The surface this binder covers is a long groove of beta strands, lined with aliphatic and aromatic side chains and edged with polar ones. It belongs to LptA, the lipopolysaccharide export system protein of Escherichia coli O157:H7. Our minibinder has 64 residues and lays a long helix along that groove, with extended stretches of chain at either end. Every complex here is a computed model, and every binding outcome is a prediction drawn from those models, not a measurement.

Here is the target: VTGDTDQPIHIESDQQSLDMQGNVVTFTGNVIVTQGTIKINADKVVVTRPGGEQGKEVIDGYGKPATFYQMQDNGKPVEGHASQMHYELAKDFVVLTGNAYLQQVDSNIKGDKITYLVKEQKMQAFSDKGKRVTTVLVPSQLQDKNNKGQTPAQKKGN

And here is the starting binder: QSPMEFELTLDNPEAREPVARLQMGMDGFARTMKSLAIAAFDSADEFLAAGSTNRDDMRVKKRE

We compare each design with the baseline, meaning the best design so far, which at first is the starting binder. All edits are on the binder.

We begin with Met26Val and Phe47Glu, a pair predicted to be harmful. On the binder helix, Met26 reaches into a pocket formed by target Phe68, Val94, Leu96, Leu102 and Tyr116, while Phe47 has no consistent partner. The edited binder cannot be placed reliably. Valine is shorter and less comfortable in a helix, so it may underfill the pocket, but we cannot separate its effect from the glutamate's.

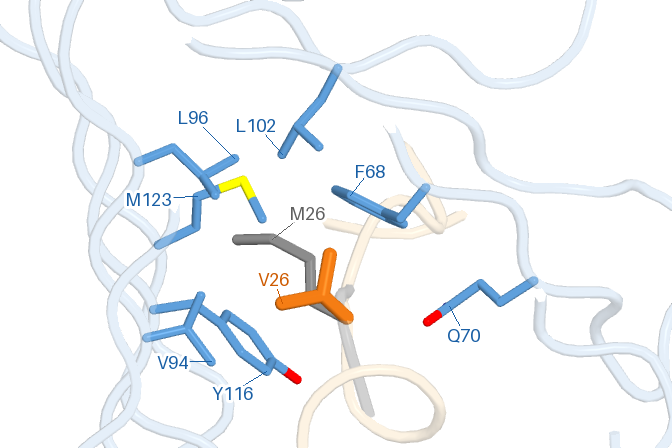
Met26Val is shown among target Phe68, Val94, Leu96, Leu102 and Tyr116, with the old side chain gray, the new one orange and target residues blue. Only one of the repeated predictions is pictured each time, with dashes for its possible hydrogen bonds; a bond that most other predictions lack is treated as absent in the text.

Val60Phe with Lys62Leu, in the binder's C-terminal loop, leaves the modelled interaction about unchanged. The original residues only graze the target. Phe60 now rests against target Gln16, Ser17, Leu18 and Val25, and Leu62 meets target Ile11, Gln16 and Phe27, pairing backbones with Ile11. Some helix packing disappears, which may offset these additions. We keep neither edit.

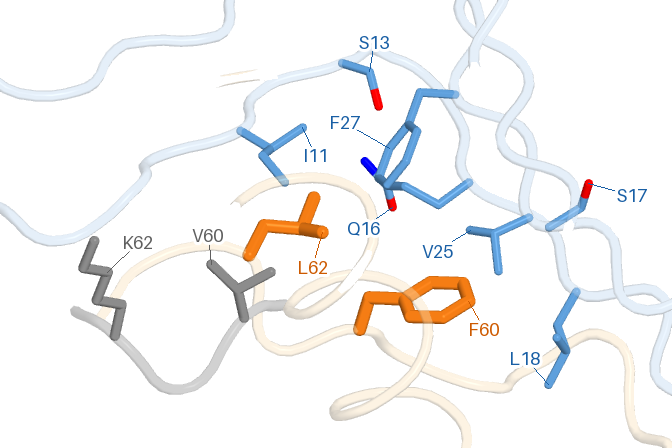
Val60Phe and Lys62Leu appear near target Ile11, Gln16, Leu18, Val25 and Phe27, with the old binder overlaid on the new pose.

With Leu8Phe and Met33Phe, the modelled interaction gets weaker. Binder Leu8 sits in a loop with no lasting hold on the target, whereas Met33, on the helix, nestles against target Ile40, Ile59 and Tyr87. Suspicion falls on position 33, though this design has no dependable pose and cannot tell the edits apart.

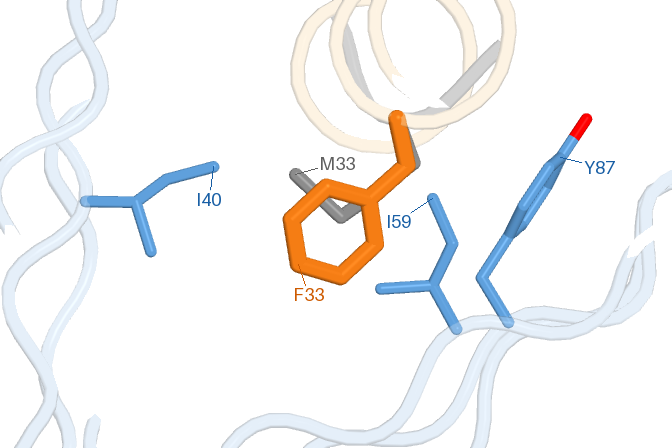
Met33Phe is drawn with target Ile40, Ile59 and Tyr87.

Now take Met33Phe alone: it is predicted to be harmful, so this edit is enough to cause a loss. The new contacts are again uncertain. A reasonable inference is that flexible methionine fits between target Ile40, Ile59 and Tyr87 in a way that a rigid ring cannot, even though both are hydrophobic.

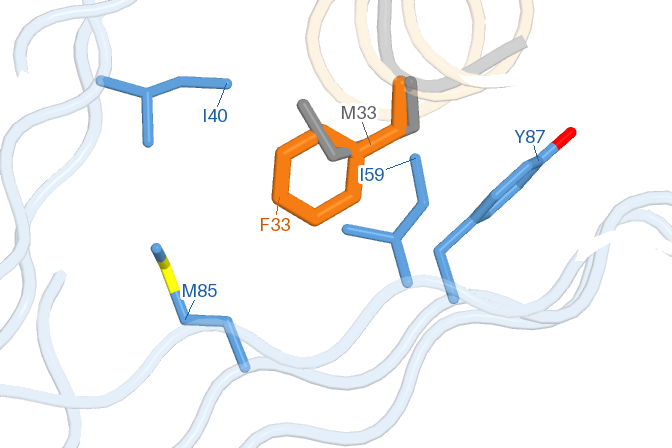
Target Ile40, Ile59, Met85 and Tyr87 accompany Met33Phe.

Lys34Arg, one step along the helix, is predicted to be harmless but brings no gain. The lysine leans on target Leu89. Arginine preserves the positive charge and long stem, so it could do similar work, although the model does not settle where it lies. The baseline stays.

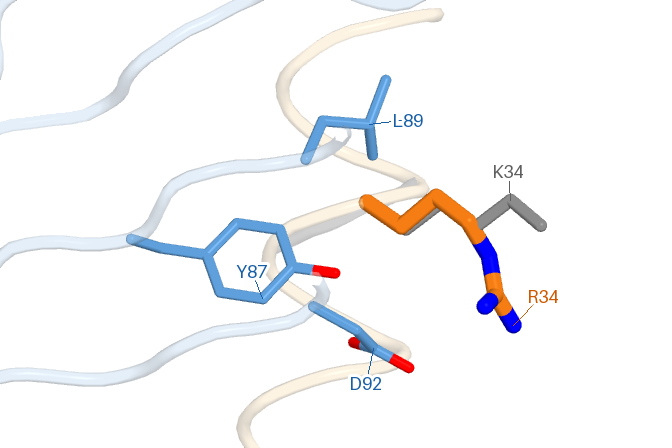
Lys34Arg is shown beside target Tyr87, Leu89 and Asp92.

For Gln23Lys, also on the helix, the modelled interaction holds about level. The pose moves, yet both residues hydrogen bond to target Gln72 through their backbone. A bond made by the main chain need not depend on the side chain, which may explain the tolerance. The edit is not carried forward.

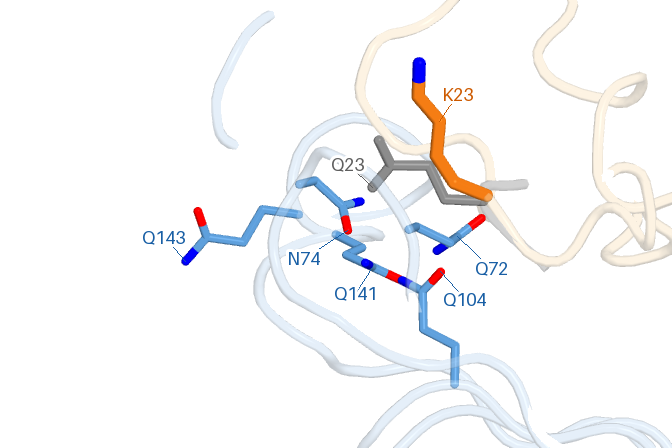
Gln23Lys appears with target Gln72, Asn74 and Gln104.

Met26Gln makes the modelled interaction weaker. Methionine occupies the pocket around target Phe68, Leu96 and Leu102, and the glutamine version finds no trustworthy placement. Glutamine has similar reach, but its amide is costly to bury without hydrogen bond partners. Read alongside the valine design, this suggests a need for both length and nonpolar character.

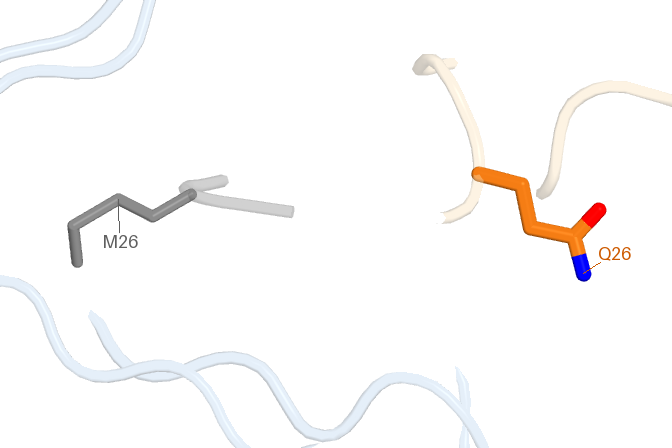
Met26Gln is shown with the old binder overlaid on the new pose and no target residue near enough to draw.

Met58Asp, in the C-terminal loop, is predicted to be harmless, with no advantage over the baseline. Methionine only brushes target Gln16, Leu18 and Val25, and the aspartate's position is unresolved. Perhaps so loose a contact leaves little to lose, even when a charge replaces it.

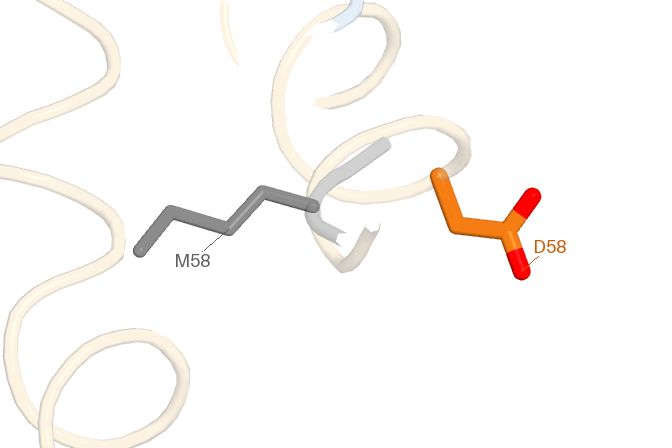
Met58Asp is drawn with the old binder superimposed on the new pose, without any target residue in drawing range.

Leu10Tyr makes little difference to the modelled interaction. This binder loop residue has no regular target partner, and the model gives no clear evidence that the larger ring finds one. The starting binder remains our baseline.

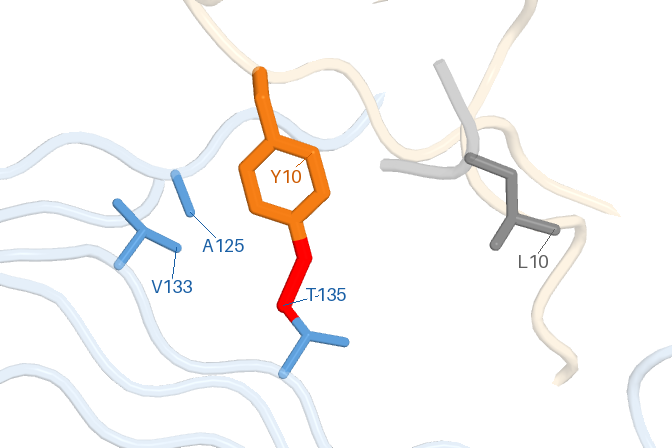
Leu10Tyr appears with target Ala125, Val133 and Thr135, with the old binder laid over the new pose.

Next come Met58Phe and Lys62Pro, and the modelled interaction gets much stronger. Where methionine only skimmed the surface, Phe58 settles against target Ser17, Leu18 and Val25. Binder position 62 trades a faint touch on target Thr5 for one on Ile9. The pose also shifts: binder Leu36 reaches target Phe27, binder Asp45 forms a salt bridge with target Arg49, and binder Arg55 hydrogen bonds to the backbone of target Met20.

The ring may anchor the loop on a hydrophobic patch, while proline may restrict its motion. Neither edit is tested alone, so the credit belongs to the pair, and both enter the new baseline.

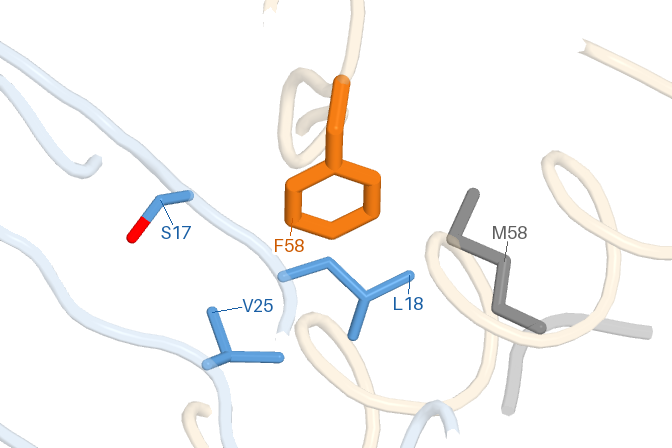
Met58Phe is shown against target Ser17, Leu18 and Val25, with the old binder overlaid on the new pose.

Against that baseline, Thr9Ser with Met24Tyr is predicted to be harmless, but no more than that. In the binder loop, serine gives up threonine's contact with target Gln124. On the helix, methionine lay against target Leu102, Gln103, Gln104 and Ile109; in a shifted pose, tyrosine meets Gln72, Asn74 and Gln104, hydrogen bonding to Asn74. This looks like an even exchange of hydrophobic for polar contacts, and we retain neither edit.

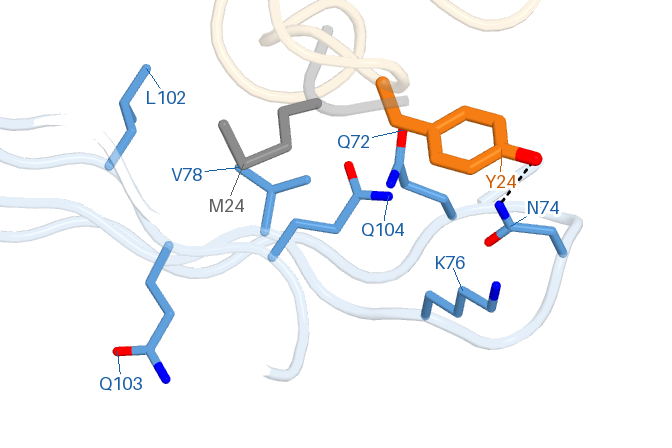
Met24Tyr is drawn among target Gln72, Asn74, Leu102, Gln103 and Gln104.

Pro3Glu, near the binder's N terminus, leaves the modelled interaction roughly where it was. Proline grazes target Asp144, and glutamate grazes target Phe126, Ser127, Gly157 and Asn158. The new charge finds no salt bridge, and the baseline stands.

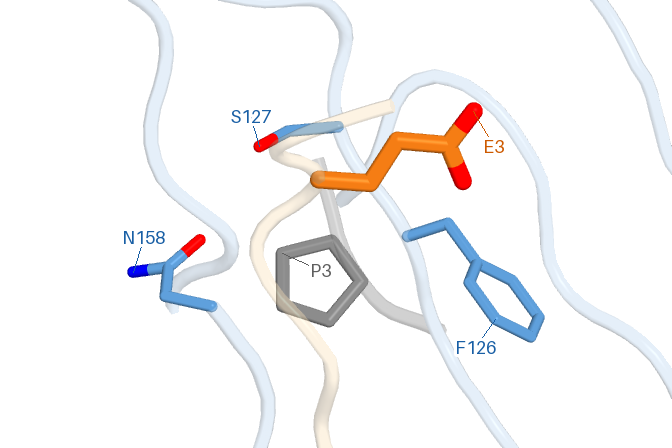
Pro3Glu appears near target Phe126, Ser127 and Asn158, with the old binder superimposed on the new pose.

At the same position, Pro3Gln is predicted to be neutral. Glutamine rests on target Phe126, and its binder neighbours pair backbones with target Ala125 and Ser127. But as the pose moves, hydrogen bonds to target Gln70, Gln121 and Met20 disappear. The gains and losses may cancel, and proline stays.

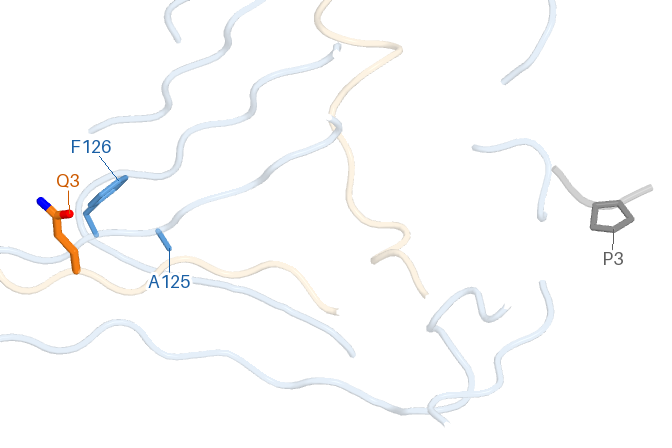
Pro3Gln is shown with target Ala125 and Phe126, with the old binder laid over the new pose.

With Phe29Leu, in the middle of the helix, the modelled interaction gets slightly stronger. Phenylalanine contacts target Ile40, Phe68, Met85 and Val94, and its backbone bonds to target Gln70. Leucine keeps just Ile40 and Phe68. The binder repositions, losing some other contacts while its Glu5 and Glu17 gain hydrogen bonds to target Gln124 and Ser140, respectively. A smaller hydrophobic residue may let the helix seat more comfortably, though the local contacts alone do not explain the gain. Leu29 joins the baseline.

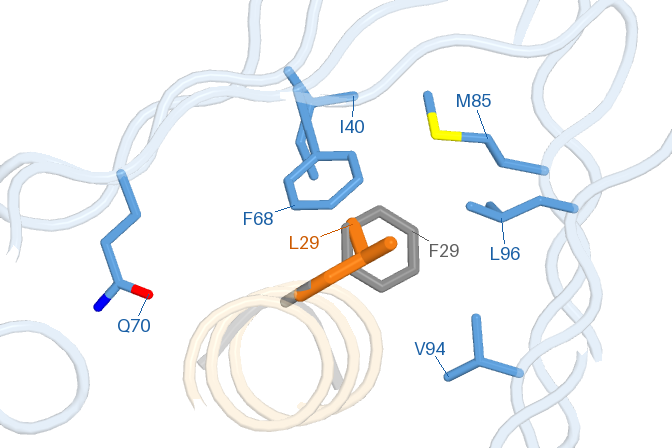
Phe29Leu is drawn among target Ile40, Phe68, Gln70, Met85 and Val94.

Glu5Gln and Phe6Val, in the binder's short strand, are together predicted to be harmless. Position 5 exchanges its hydrogen bond to target Gln124 and its packing against Phe126 for contact with Val133. Phe6 lay against target Ala125 and Val133; valine touches Val133 and Thr135 and pairs backbones with Ala125. Valine suits a strand, but the rearrangement brings no net benefit and is not kept.

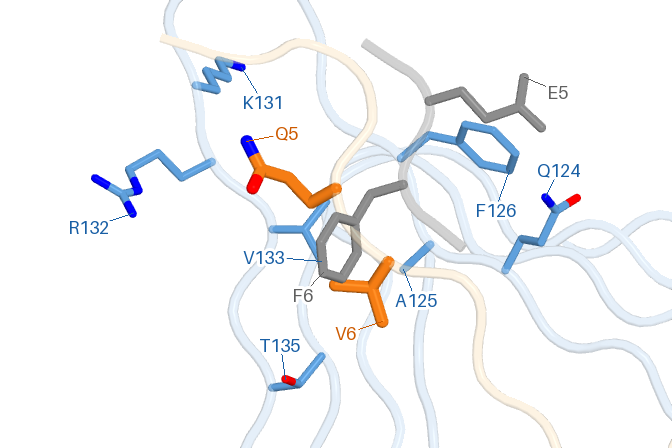
Glu5Gln and Phe6Val appear with target Gln124, Ala125, Phe126, Val133 and Thr135.

Phe6Val by itself leaves the modelled interaction essentially unchanged. Here valine contacts only target Thr135, and binder Glu5 loses its bond to target Gln124. The strand seems to have several comparable ways to lie, with or without the ring. The baseline keeps Phe6.

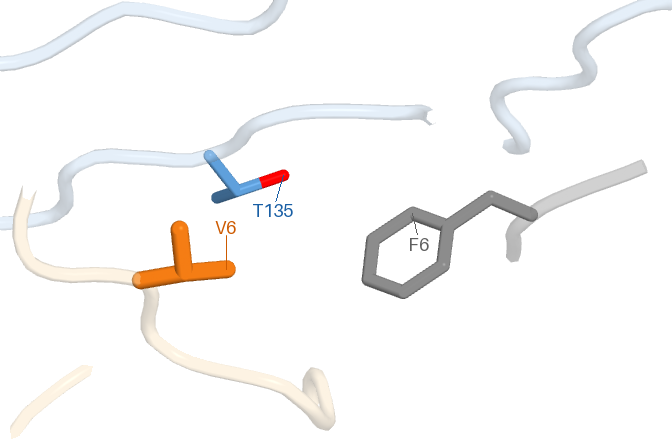
Phe6Val is shown beside target Thr135, with the old binder overlaid on the new pose.

Ala44Arg, toward the helix's C-terminal end, is predicted to be slightly helpful. Arginine preserves alanine's contact with target Leu18 and adds a hydrogen bond to the backbone of target Gly22. Elsewhere, binder Leu36 reaches target Val47, and binder Arg63 pairs backbones with target Ile9. There are possible costs: the new positive charge sits near target Arg49, whose salt bridge with binder Asp45 is lost. That trade may be why the gain is small. We carry Arg44 forward.

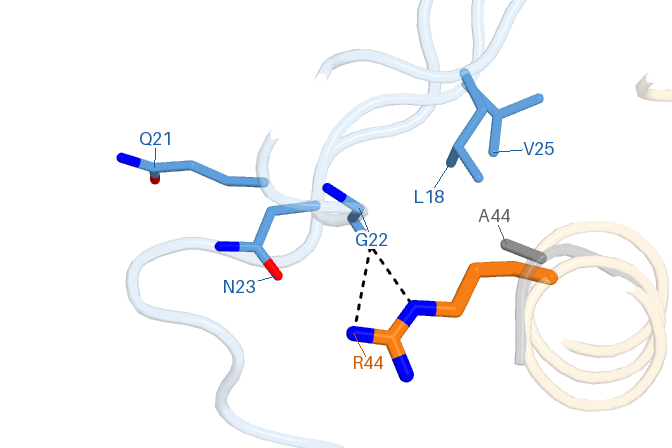
Ala44Arg is drawn with target Leu18, Gly22, Asn23 and Val25.

With Glu14Lys and Lys34Arg, both on the helix, the modelled interaction stays about the same. Binder position 14 only skims target Pro139 with either charge. Arg34 keeps lysine's packing against target Tyr87 and Leu89 and adds hydrogen bonds to Tyr87 and the Leu89 backbone. Such bonds compete with water and may be worth little, consistent with the neutral prediction for Lys34Arg alone. Neither edit is adopted.

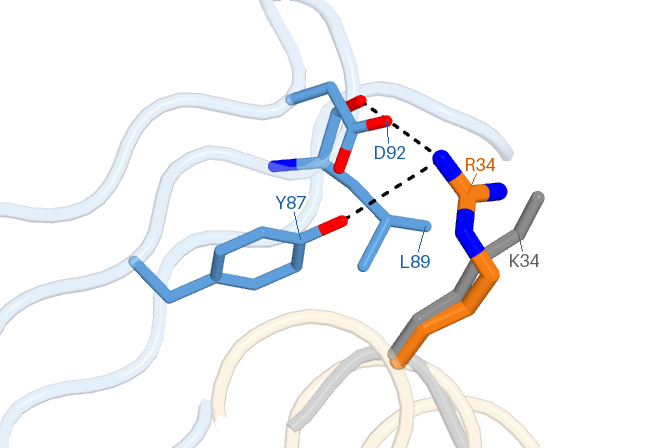
Lys34Arg appears alongside target Tyr87, Leu89 and Asp92.

The best design of the series therefore carries Phe29Leu, Ala44Arg, Met58Phe and Lys62Pro. Its modelled interaction is much stronger than the starting binder's, and its interface is predicted with moderate confidence.

Here is its sequence: QSPMEFELTLDNPEAREPVARLQMGMDGLARTMKSLAIAAFDSRDEFLAAGSTNRDDFRVKPRE

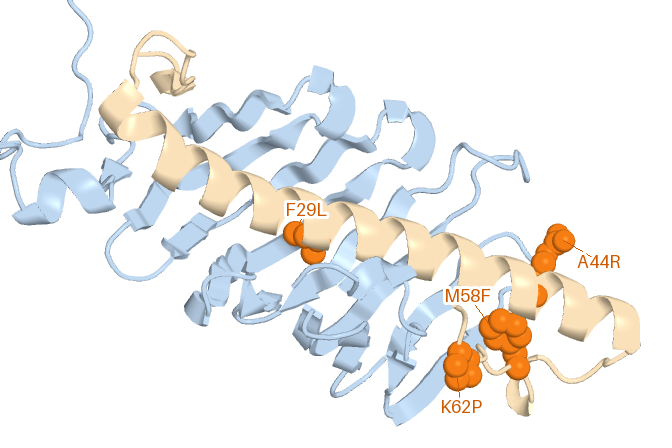
The whole final complex shows the target in pale blue and the binder in pale orange, with side chains that differ from the start as orange spheres.

So what does this target want from a binder? The predictions favor a helix with a hydrophobic face shaped to the groove. They favor flexible methionines at binder position 26, against target Val94, Leu96, Leu102 and Tyr116, and at 33, against target Ile40, Ile59 and Tyr87. At binder position 29, leucine has a slight edge over phenylalanine. Binder Leu22, Leu36 and Phe41 extend that face, while binder Asp27 bonds to target Tyr116, and binder Thr32 and Ser35 to target Gln35, although no edit tests those positions.

Around target Leu18 and Val25, the predictions most clearly favor a binder loop with phenylalanine at 58 together with proline at 62. A long hydrogen bond donor at binder position 44 adds a little, despite the like charge nearby.

They argue against a polar side chain at binder position 26, probably against a short branched one too, and against a rigid ring at 33. They are largely indifferent to the edits tried near the binder's N terminus and at positions 23, 24 and 34, where new contacts tend to arrive with losses elsewhere. What they favor overall is a well-fitted nonpolar core in the groove, with the adjoining loop seated against the target.